The target is a CdiI immunity protein domain-containing protein from Bradymonadales, or possibly one domain of it: MNSNTERPQSLLDRWADFIRDVARGYTFTIYDYENDLSIRDHLERMFVELNSDSVSALIQQRVEVLDDVYRRVTTFVESPPWKHSRDKSDLSWWWHRVPNKLVGDLAEDLKDL

The starting design is a minibinder of 63 residues: RRRRRRDRAALLRKLLRIIEEGGGEDDRDAIIVFIIEILDDADFDDFSPEEFSLLRRLVRALR

A model of the two together, with the target as the first chain:
Amino acid sequence: MNSNTERPQSLLDRWADFIRDVARGYTFTIYDYENDLSIRDHLERMFVELNSDSVSALIQQRVEVLDDVYRRVTTFVESPPWKHSRDKSDLSWWWHRVPNKLVGDLAEDLKDL
Amino acid sequence: RRRRRRDRAALLRKLLRIIEEGGGEDDRDAIIVFIIEILDDADFDDFSPEEFSLLRRLVRALR
Repeated sequence: MNSNTERPQSLLDRWADFIRDVARGYTFTIYDYENDLSIRDHLERMFVELNSDSVSALIQQRVEVLDDVYRRVTTFVESPPWKHSRDKSDLSWWWHRVPNKLVGDLAEDLKDL
Repeated sequence: RRRRRRDRAALLRKLLRIIEEGGGEDDRDAIIVFIIEILDDADFDDFSPEEFSLLRRLVRALR
């Protein structure tokens, strides 16, 4: 079975793509959203594992700008709707945010909660 | 490369000035997508410290 060892640039690209979808209006399901949001967990784990060199620092700077964008296109919620967050009290900050633009399958899925 | 980096920083400075002067409100979503495309399109070592600073300031200036 292939390990999900993903290169830093690929994770960065996926985080950027996700944020772009959120900014434009994320139309896919809540399950798709949770899967995409988990990319940021992978980035955080990668930073812990690679915390030693200039390549890591450059990637972190790009992620910081993208994180700022994510904060601009989402709103804080104390009790997030995600199944990943159910019964958890120690969530990273990105799990506490929901899109400002609610459209498509995600909007319908969030109504059912 | 160097020409692209210089052109990009100049563009970012111009956008920041417009937004800080109260412009760009109707174009917020387009500016957000533009910032994402810049970050997504470049190699990870293709940005200067000035460009990162400008990008962060630009995002913070958007309402």

The site is mostly helical. Target residues Ala16, Ile19, Val55, Leu58, Ile59, Val65, Leu66 and Val69 offer hydrophobic surface, surrounded by charged groups such as Asp13, Asp17, Arg20, Arg62 and Asp68. The binder meets them with its second and third helices and the connecting loop. All structures and binding effects here are computed, with none measured in a laboratory. Each variant mutates the best binder so far, called the template, and is compared with it.

The first variant combines p.Phe52Tyr and p.Leu55Ala, and the modelled interaction gets weaker. On the binder's third helix, Tyr52 adds a hydrogen bond to target Arg62, while Ala55 still touches target Val65. Binder Arg28 loses its bond to the target's Arg72 backbone. That loss or the smaller alanine may outweigh the gain.

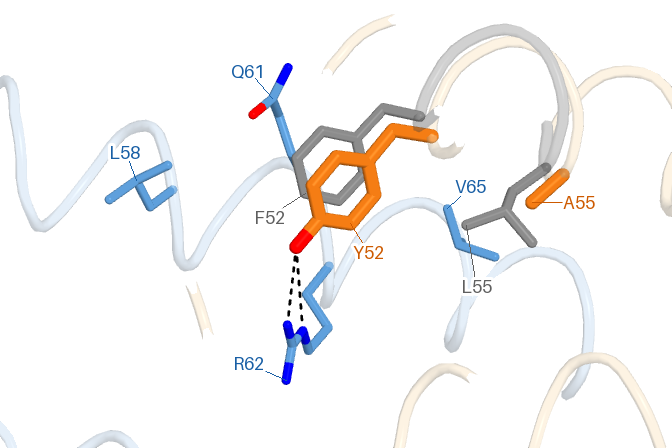
p.Phe52Tyr and p.Leu55Ala near target Gln61, Arg62 and Val65, with old side chains gray, new ones orange and target residues blue. These views use one predicted model apiece and draw its polar contacts as dashes; the text follows the consensus of the predictions, so the two can differ.

With p.Ile32Val, p.Phe44Gln and p.Val59Met, the modelled interaction weakens. In the binder's loop, Phe44 lay against target Val55, Leu58, Ile59 and Arg62, but polar Gln44 leaves them for target Gln9, a plausible cost. Binder Val32 shifts from target Val73 to Arg72, which Met59 also reaches.

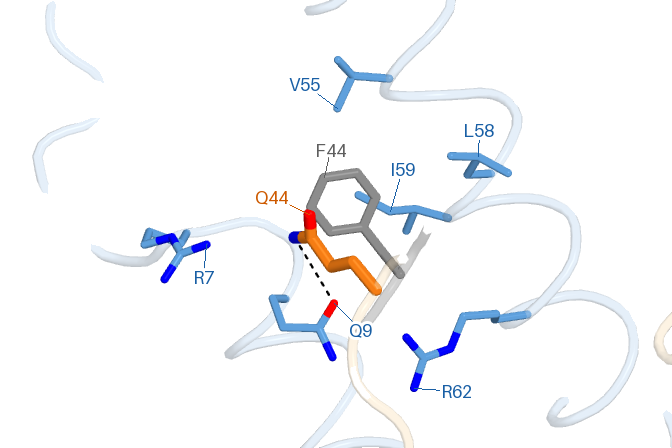
p.Phe44Gln with target Gln9, Val55, Leu58 and Ile59.

The pair p.Asp40Gln and p.Arg63Asn strengthens the modelled interaction. On the binder's second helix, Asp40 formed a salt bridge with target Arg20 but sat close to the negative Asp13 and Asp17. Neutral Gln40 hydrogen-bonds to target Asp17, Arg20 and the Asp13 backbone, and rests on Ala16. Binder Asn63 only grazes the target, so relief of charge repulsion is the likelier explanation. This variant becomes the template.

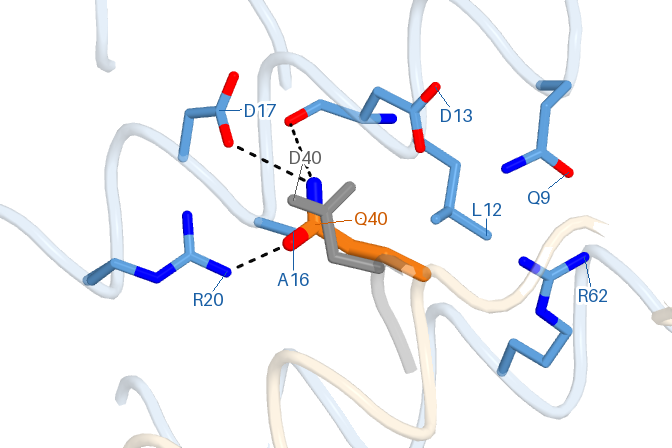
p.Asp40Gln among target Asp13, Ala16, Asp17 and Arg20.

Next come p.Ile35Glu, p.Leu39Glu and p.Leu55Gln, and the modelled interaction is far weaker. No reliable pose emerges. Binder Leu39 had nestled against target Arg62, Val65 and Leu66, with Ile35 and Leu55 at the interface's edge. Polar replacements could spoil both that packing and the binder's own core.

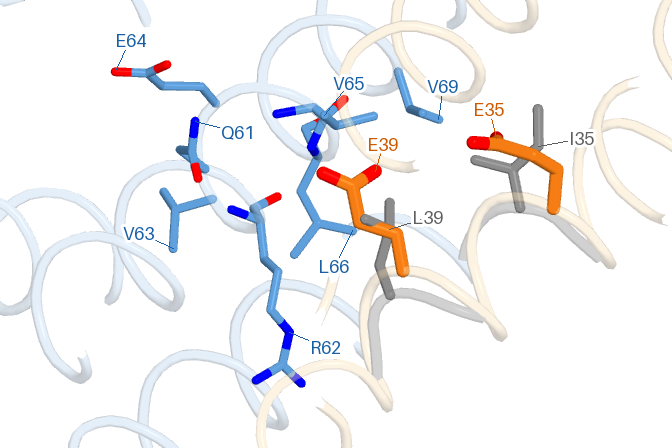
p.Leu39Glu and p.Ile35Glu laid onto the template's pose, near target Arg62, Val65, Leu66 and Val69.

Combining p.Ile35Tyr, p.Phe47Gln and p.Phe52Thr also weakens the modelled interaction greatly. The binder's Phe47 and Phe52 both leaned on target Arg62, whose long side chain offers a surface for nonpolar groups. Losing both rings may matter, as may crowding from Tyr35, but the pose is too uncertain to tell.

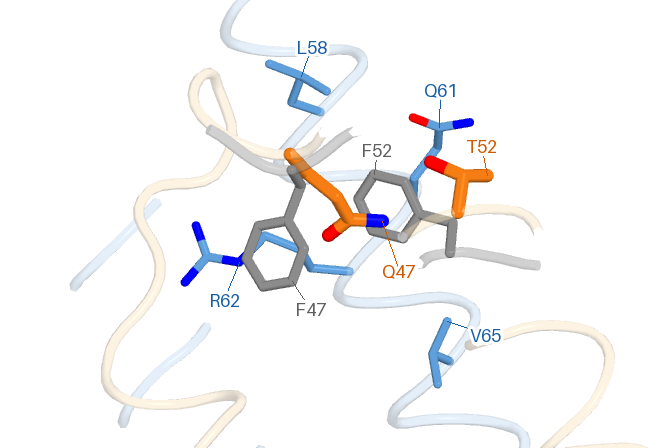
p.Phe52Thr and p.Phe47Gln laid onto the template's pose, beside target Gln61 and Arg62.

After p.Phe44Leu, p.Phe52Tyr and p.Arg60Met, the modelled interaction is essentially unchanged. Binder Leu44 contacts target Leu58 and Ile59, which Phe44 misses in this template, and Tyr52 adds target Val65. Met60 trades a backbone hydrogen bond with target Arg72 for contact with Asp68. Gains and losses may cancel, and the template stays.

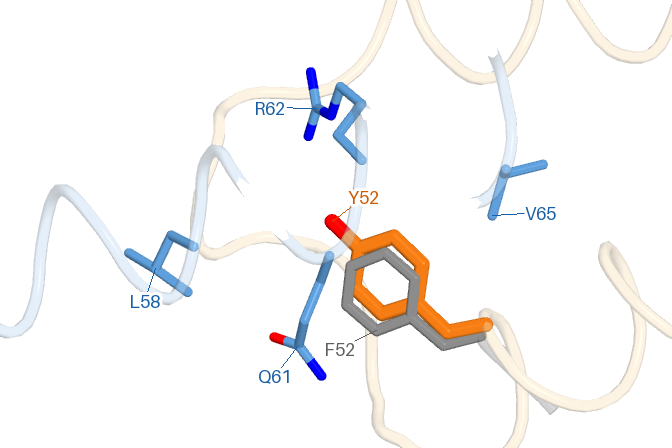
p.Phe52Tyr beside target Gln61, Arg62 and Val65.

The mutations p.Leu55Met and p.Arg60His leave the modelled interaction about level. Binder Met55 brushes target Val65 as leucine did, and His60 has no lasting contact, suggesting that the old bond to target Arg72 is dispensable.

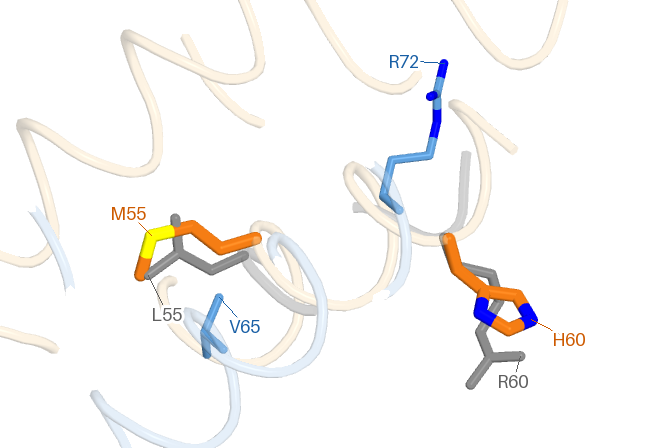
p.Arg60His and p.Leu55Met with target Val65 and Arg72.

With p.Phe47Ile, p.Arg60His and p.Leu62Met, the modelled interaction grows stronger. Binder Ile47 preserves the contact with target Arg62, and His60 now hydrogen-bonds to target Asp68, while Met62 lacks leucine's backbone bond to target Arg72. Binder Ile32 and Asp43 also gain contacts. Histidine brought no gain in the previous variant, so it cannot simply take the credit. All three mutations enter the template.

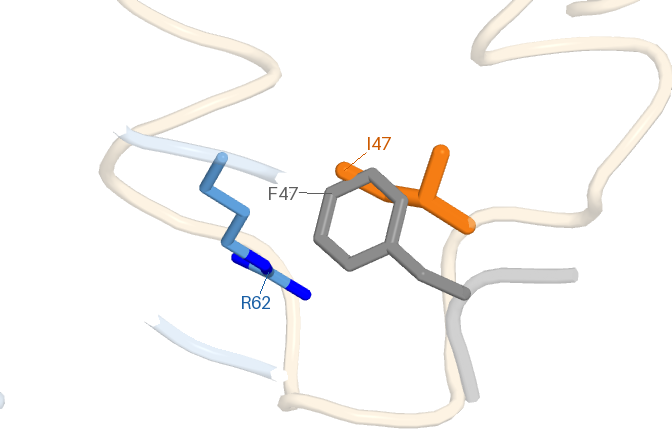
p.Phe47Ile next to target Arg62.

Introducing p.Ile47Trp, p.Val59Tyr and p.His60Trp makes the modelled interaction much weaker. The binder can no longer be placed with confidence. Its Val59 had fitted against target Asp68 and Val69, with His60 alongside, and large aromatic rings may not find room.

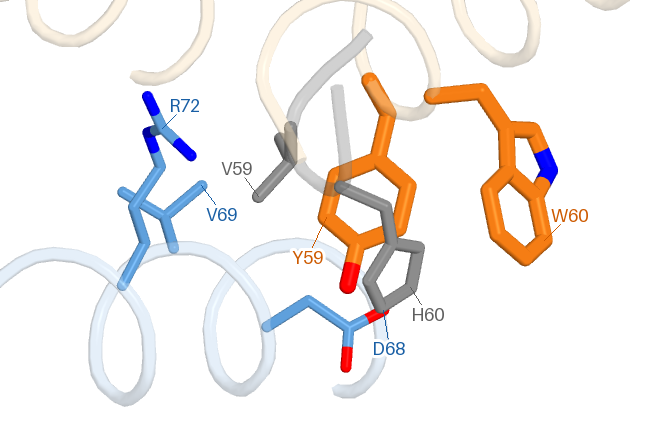
p.Val59Tyr and p.His60Trp with target Asp68, Val69 and Arg72.

For p.Val33Glu with p.Phe52Leu, the modelled interaction holds steady. Binder Glu33 turns glancing contacts with target Arg20 and Arg24 into salt bridges, while Leu52 keeps target Gln61 but loses Arg62. Exposed salt bridges often add little, because water already satisfies the charges.

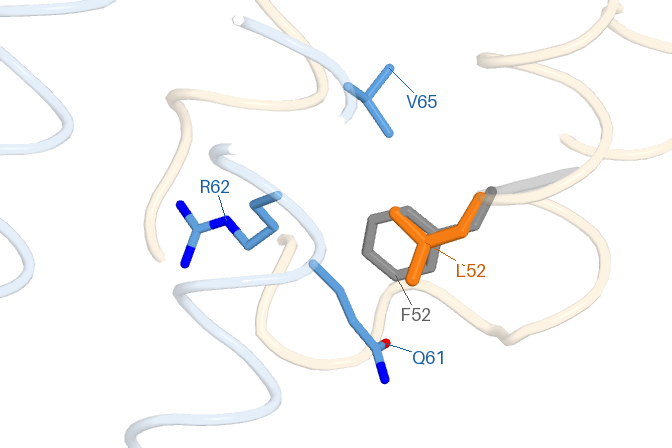
p.Phe52Leu with target Gln61, Arg62 and Val65.

The modelled interaction weakens sharply under p.Asp29Gly, p.Leu39Arg and p.Val59Ile. There is no trustworthy pose to inspect. Binder Gly29 cannot keep the salt bridge to target Lys101, and Arg39 would bring positive charge to the hydrophobic patch beside target Arg62. Either could contribute, as could the larger Ile59.

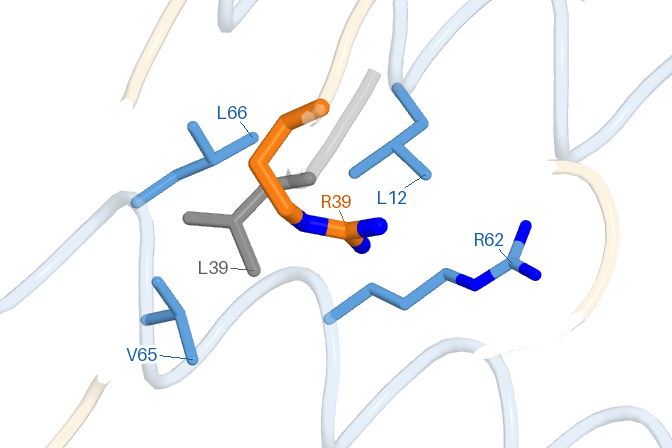
p.Leu39Arg with target Leu12, Arg62, Val65 and Leu66.

Together, p.Glu37Thr, p.Phe44Leu and p.Phe52Pro give a weaker modelled interaction. Binder Thr37 hydrogen-bonds to target Arg20, but Leu44 retains only target Leu58, and Pro52 only Gln61. Proline may also disturb the binder's third helix.

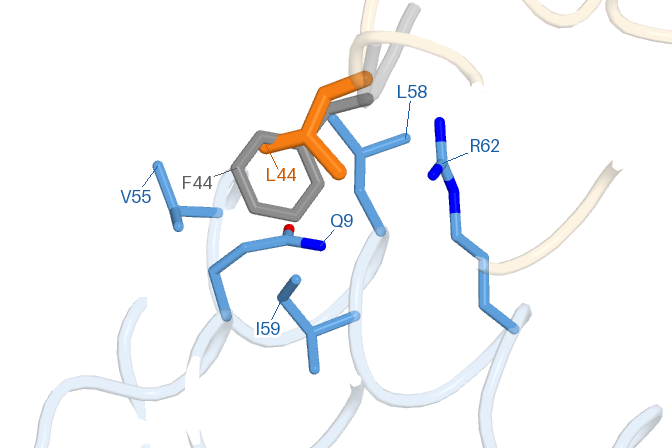
p.Phe44Leu with target Val55, Leu58 and Ile59.

A variant carrying p.Ile36Glu, p.Arg56Ile and p.His60Tyr has a far weaker modelled interaction. Its placement is uncertain, but the old contacts suggest reasons. Binder Ile36 sat among target Ala16, Ile19, Arg20, Leu66 and Val69, a largely nonpolar setting in which to bury a charge. The variant also gives up binder Arg56's salt bridges to target Glu64 and Asp68.

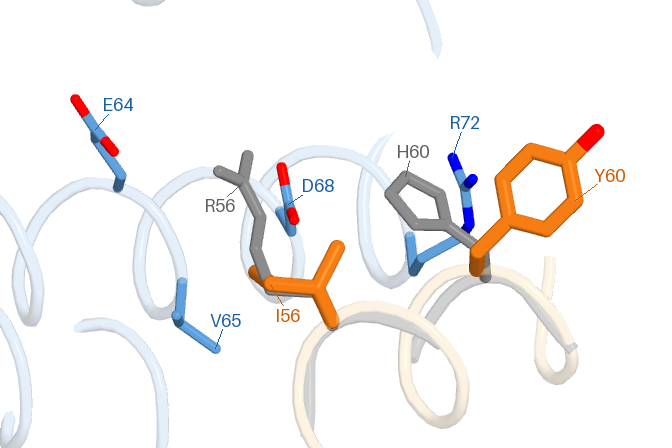
p.His60Tyr and p.Arg56Ile laid onto the template's pose, near target Glu64, Val65 and Asp68.

With p.Asp43Pro, p.Phe44Leu and p.Pro49Asp, the modelled interaction gets stronger. Binder Leu44 covers target Val55, Leu58 and Ile59, and its backbone joins that of Pro43 in bonding to target Arg62. Asp49 just reaches target Gln61. Leu44 has already appeared in unchanged and weaker variants, so context seems to matter, with proline perhaps steadying the loop. This is the new template.

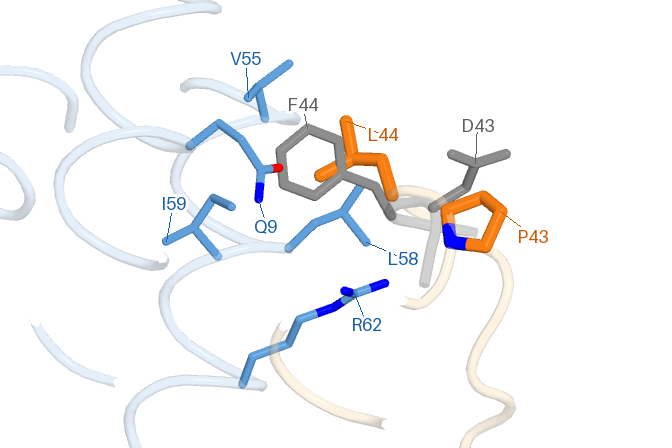
p.Phe44Leu and p.Asp43Pro beside target Val55, Leu58, Ile59 and Arg62.

Adding p.Leu39Asn, p.Phe52Met and p.Val59Ala weakens the modelled interaction. Binder Asn39 gains a hydrogen bond to the target's Arg62 backbone but loses Leu66. Met52 lets go of target Val65, and Ala59 of target Val69. Thinner hydrophobic coverage probably costs more than the bond returns.

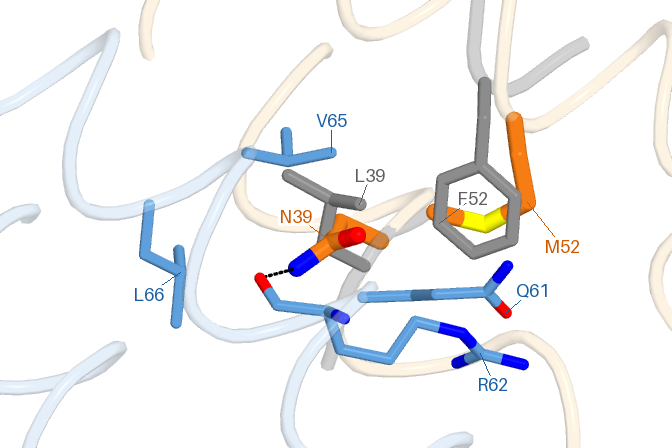
p.Leu39Asn and p.Phe52Met with target Arg62, Val65 and Leu66.

Little happens to the modelled interaction with p.Leu15Ser and p.Glu37Asp. Position 15, on the binder's first helix, makes no regular target contact either way. Binder Asp37 forms a salt bridge with target Arg20, which glutamate only skimmed, without evident benefit.

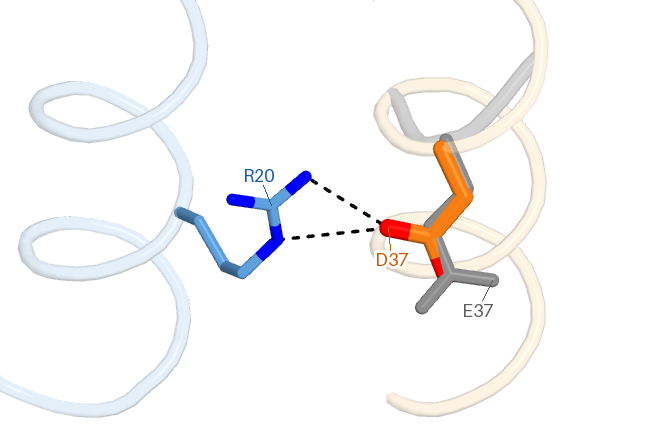
p.Glu37Asp and target Arg20.

Pairing p.Ile32Leu with p.Val33Glu leaves the modelled interaction much as it was. Binder Glu33 again bridges to target Arg20 and Arg24, while Leu32 loosens isoleucine's contact with target Val69, possibly offsetting any gain.

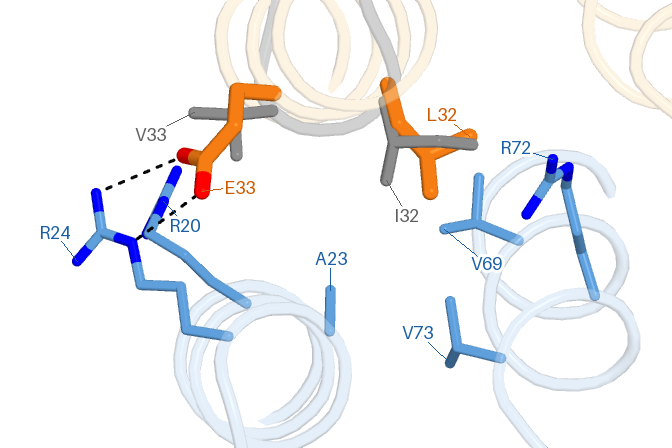
p.Ile32Leu and p.Val33Glu with target Arg20, Arg24, Val69 and Val73.

With p.Leu39Phe, p.Phe52Trp and p.His60Arg, the modelled interaction stays comparable. Binder Phe39 and Trp52 retain their predecessors' packing around target Arg62 and Val65, so larger hydrophobic groups appear to fit here. Arg60 drops the bond to target Asp68, and binder Ile36 loses target Ile19 and Leu66.

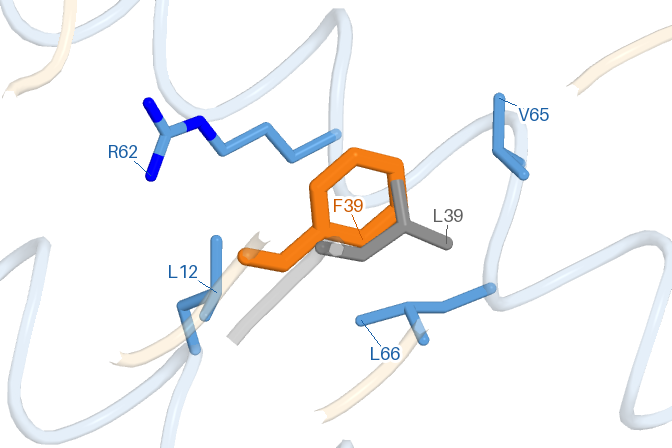
p.Leu39Phe with target Arg62, Val65 and Leu66.

The mutations p.Phe52Leu and p.Ala61Ser produce no appreciable change in the modelled interaction. Binder Leu52 gives up target Arg62 and Val65, while position 61 stays out of contact. The ring at binder position 52 therefore looks optional.

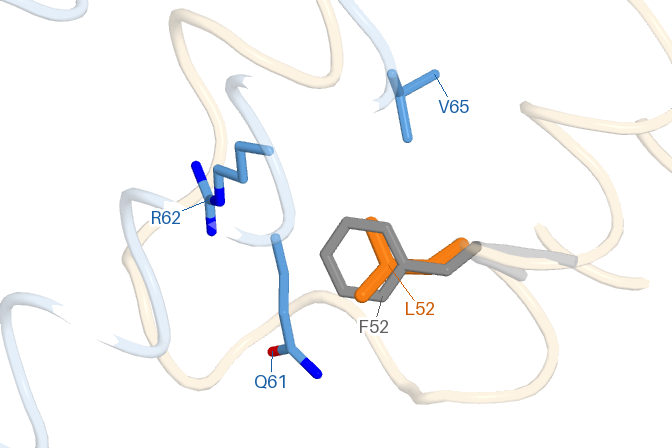
p.Phe52Leu near target Gln61, Arg62 and Val65.

The best design overall carries p.Asp40Gln, p.Asp43Pro, p.Phe44Leu, p.Phe47Ile, p.Pro49Asp, p.Arg60His, p.Leu62Met and p.Arg63Asn. Its modelled interaction is far stronger than the starting design's, and its interface is confidently predicted.

Its sequence is: RRRRRRDRAALLRKLLRIIEEGGGEDDRDAIIVFIIEILQDAPLDDISDEEFSLLRRLVHAMN

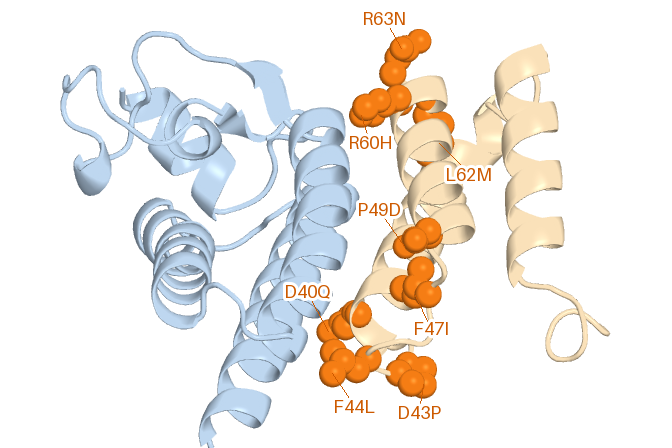
The final complex, with the target pale blue, the binder pale orange and side chains that differ from the start as orange spheres.

For this target, the predictions favor a hydrophobic center, though mutations always came in groups and individual roles remain inferences. The binder's Ile36, Leu39 and Val59 cover the surface running from target Ala16 and Ile19 to Val65, Leu66 and Val69. Position 39 accepts phenylalanine, whereas every variant replacing Val59 has a weaker modelled interaction. In the binder's loop, the predictions favor nonpolar side chains at 44 and 47 and a backbone that hydrogen-bonds to target Arg62. Binder position 52 accommodates leucine or an aromatic ring.

Around that center, they favor neutral glutamine at binder position 40, facing the target's mixed charges. The best design also keeps Arg56 against target Glu64 and Asp68, and Asp29 against target Lys101, while extra salt bridges from binder positions 33 and 37 bring no clear predicted gain. The changes to avoid are charged or polar groups at binder positions 35, 36, 39 and 44, proline at 52, and bulky rings introduced together at 47, 59 and 60.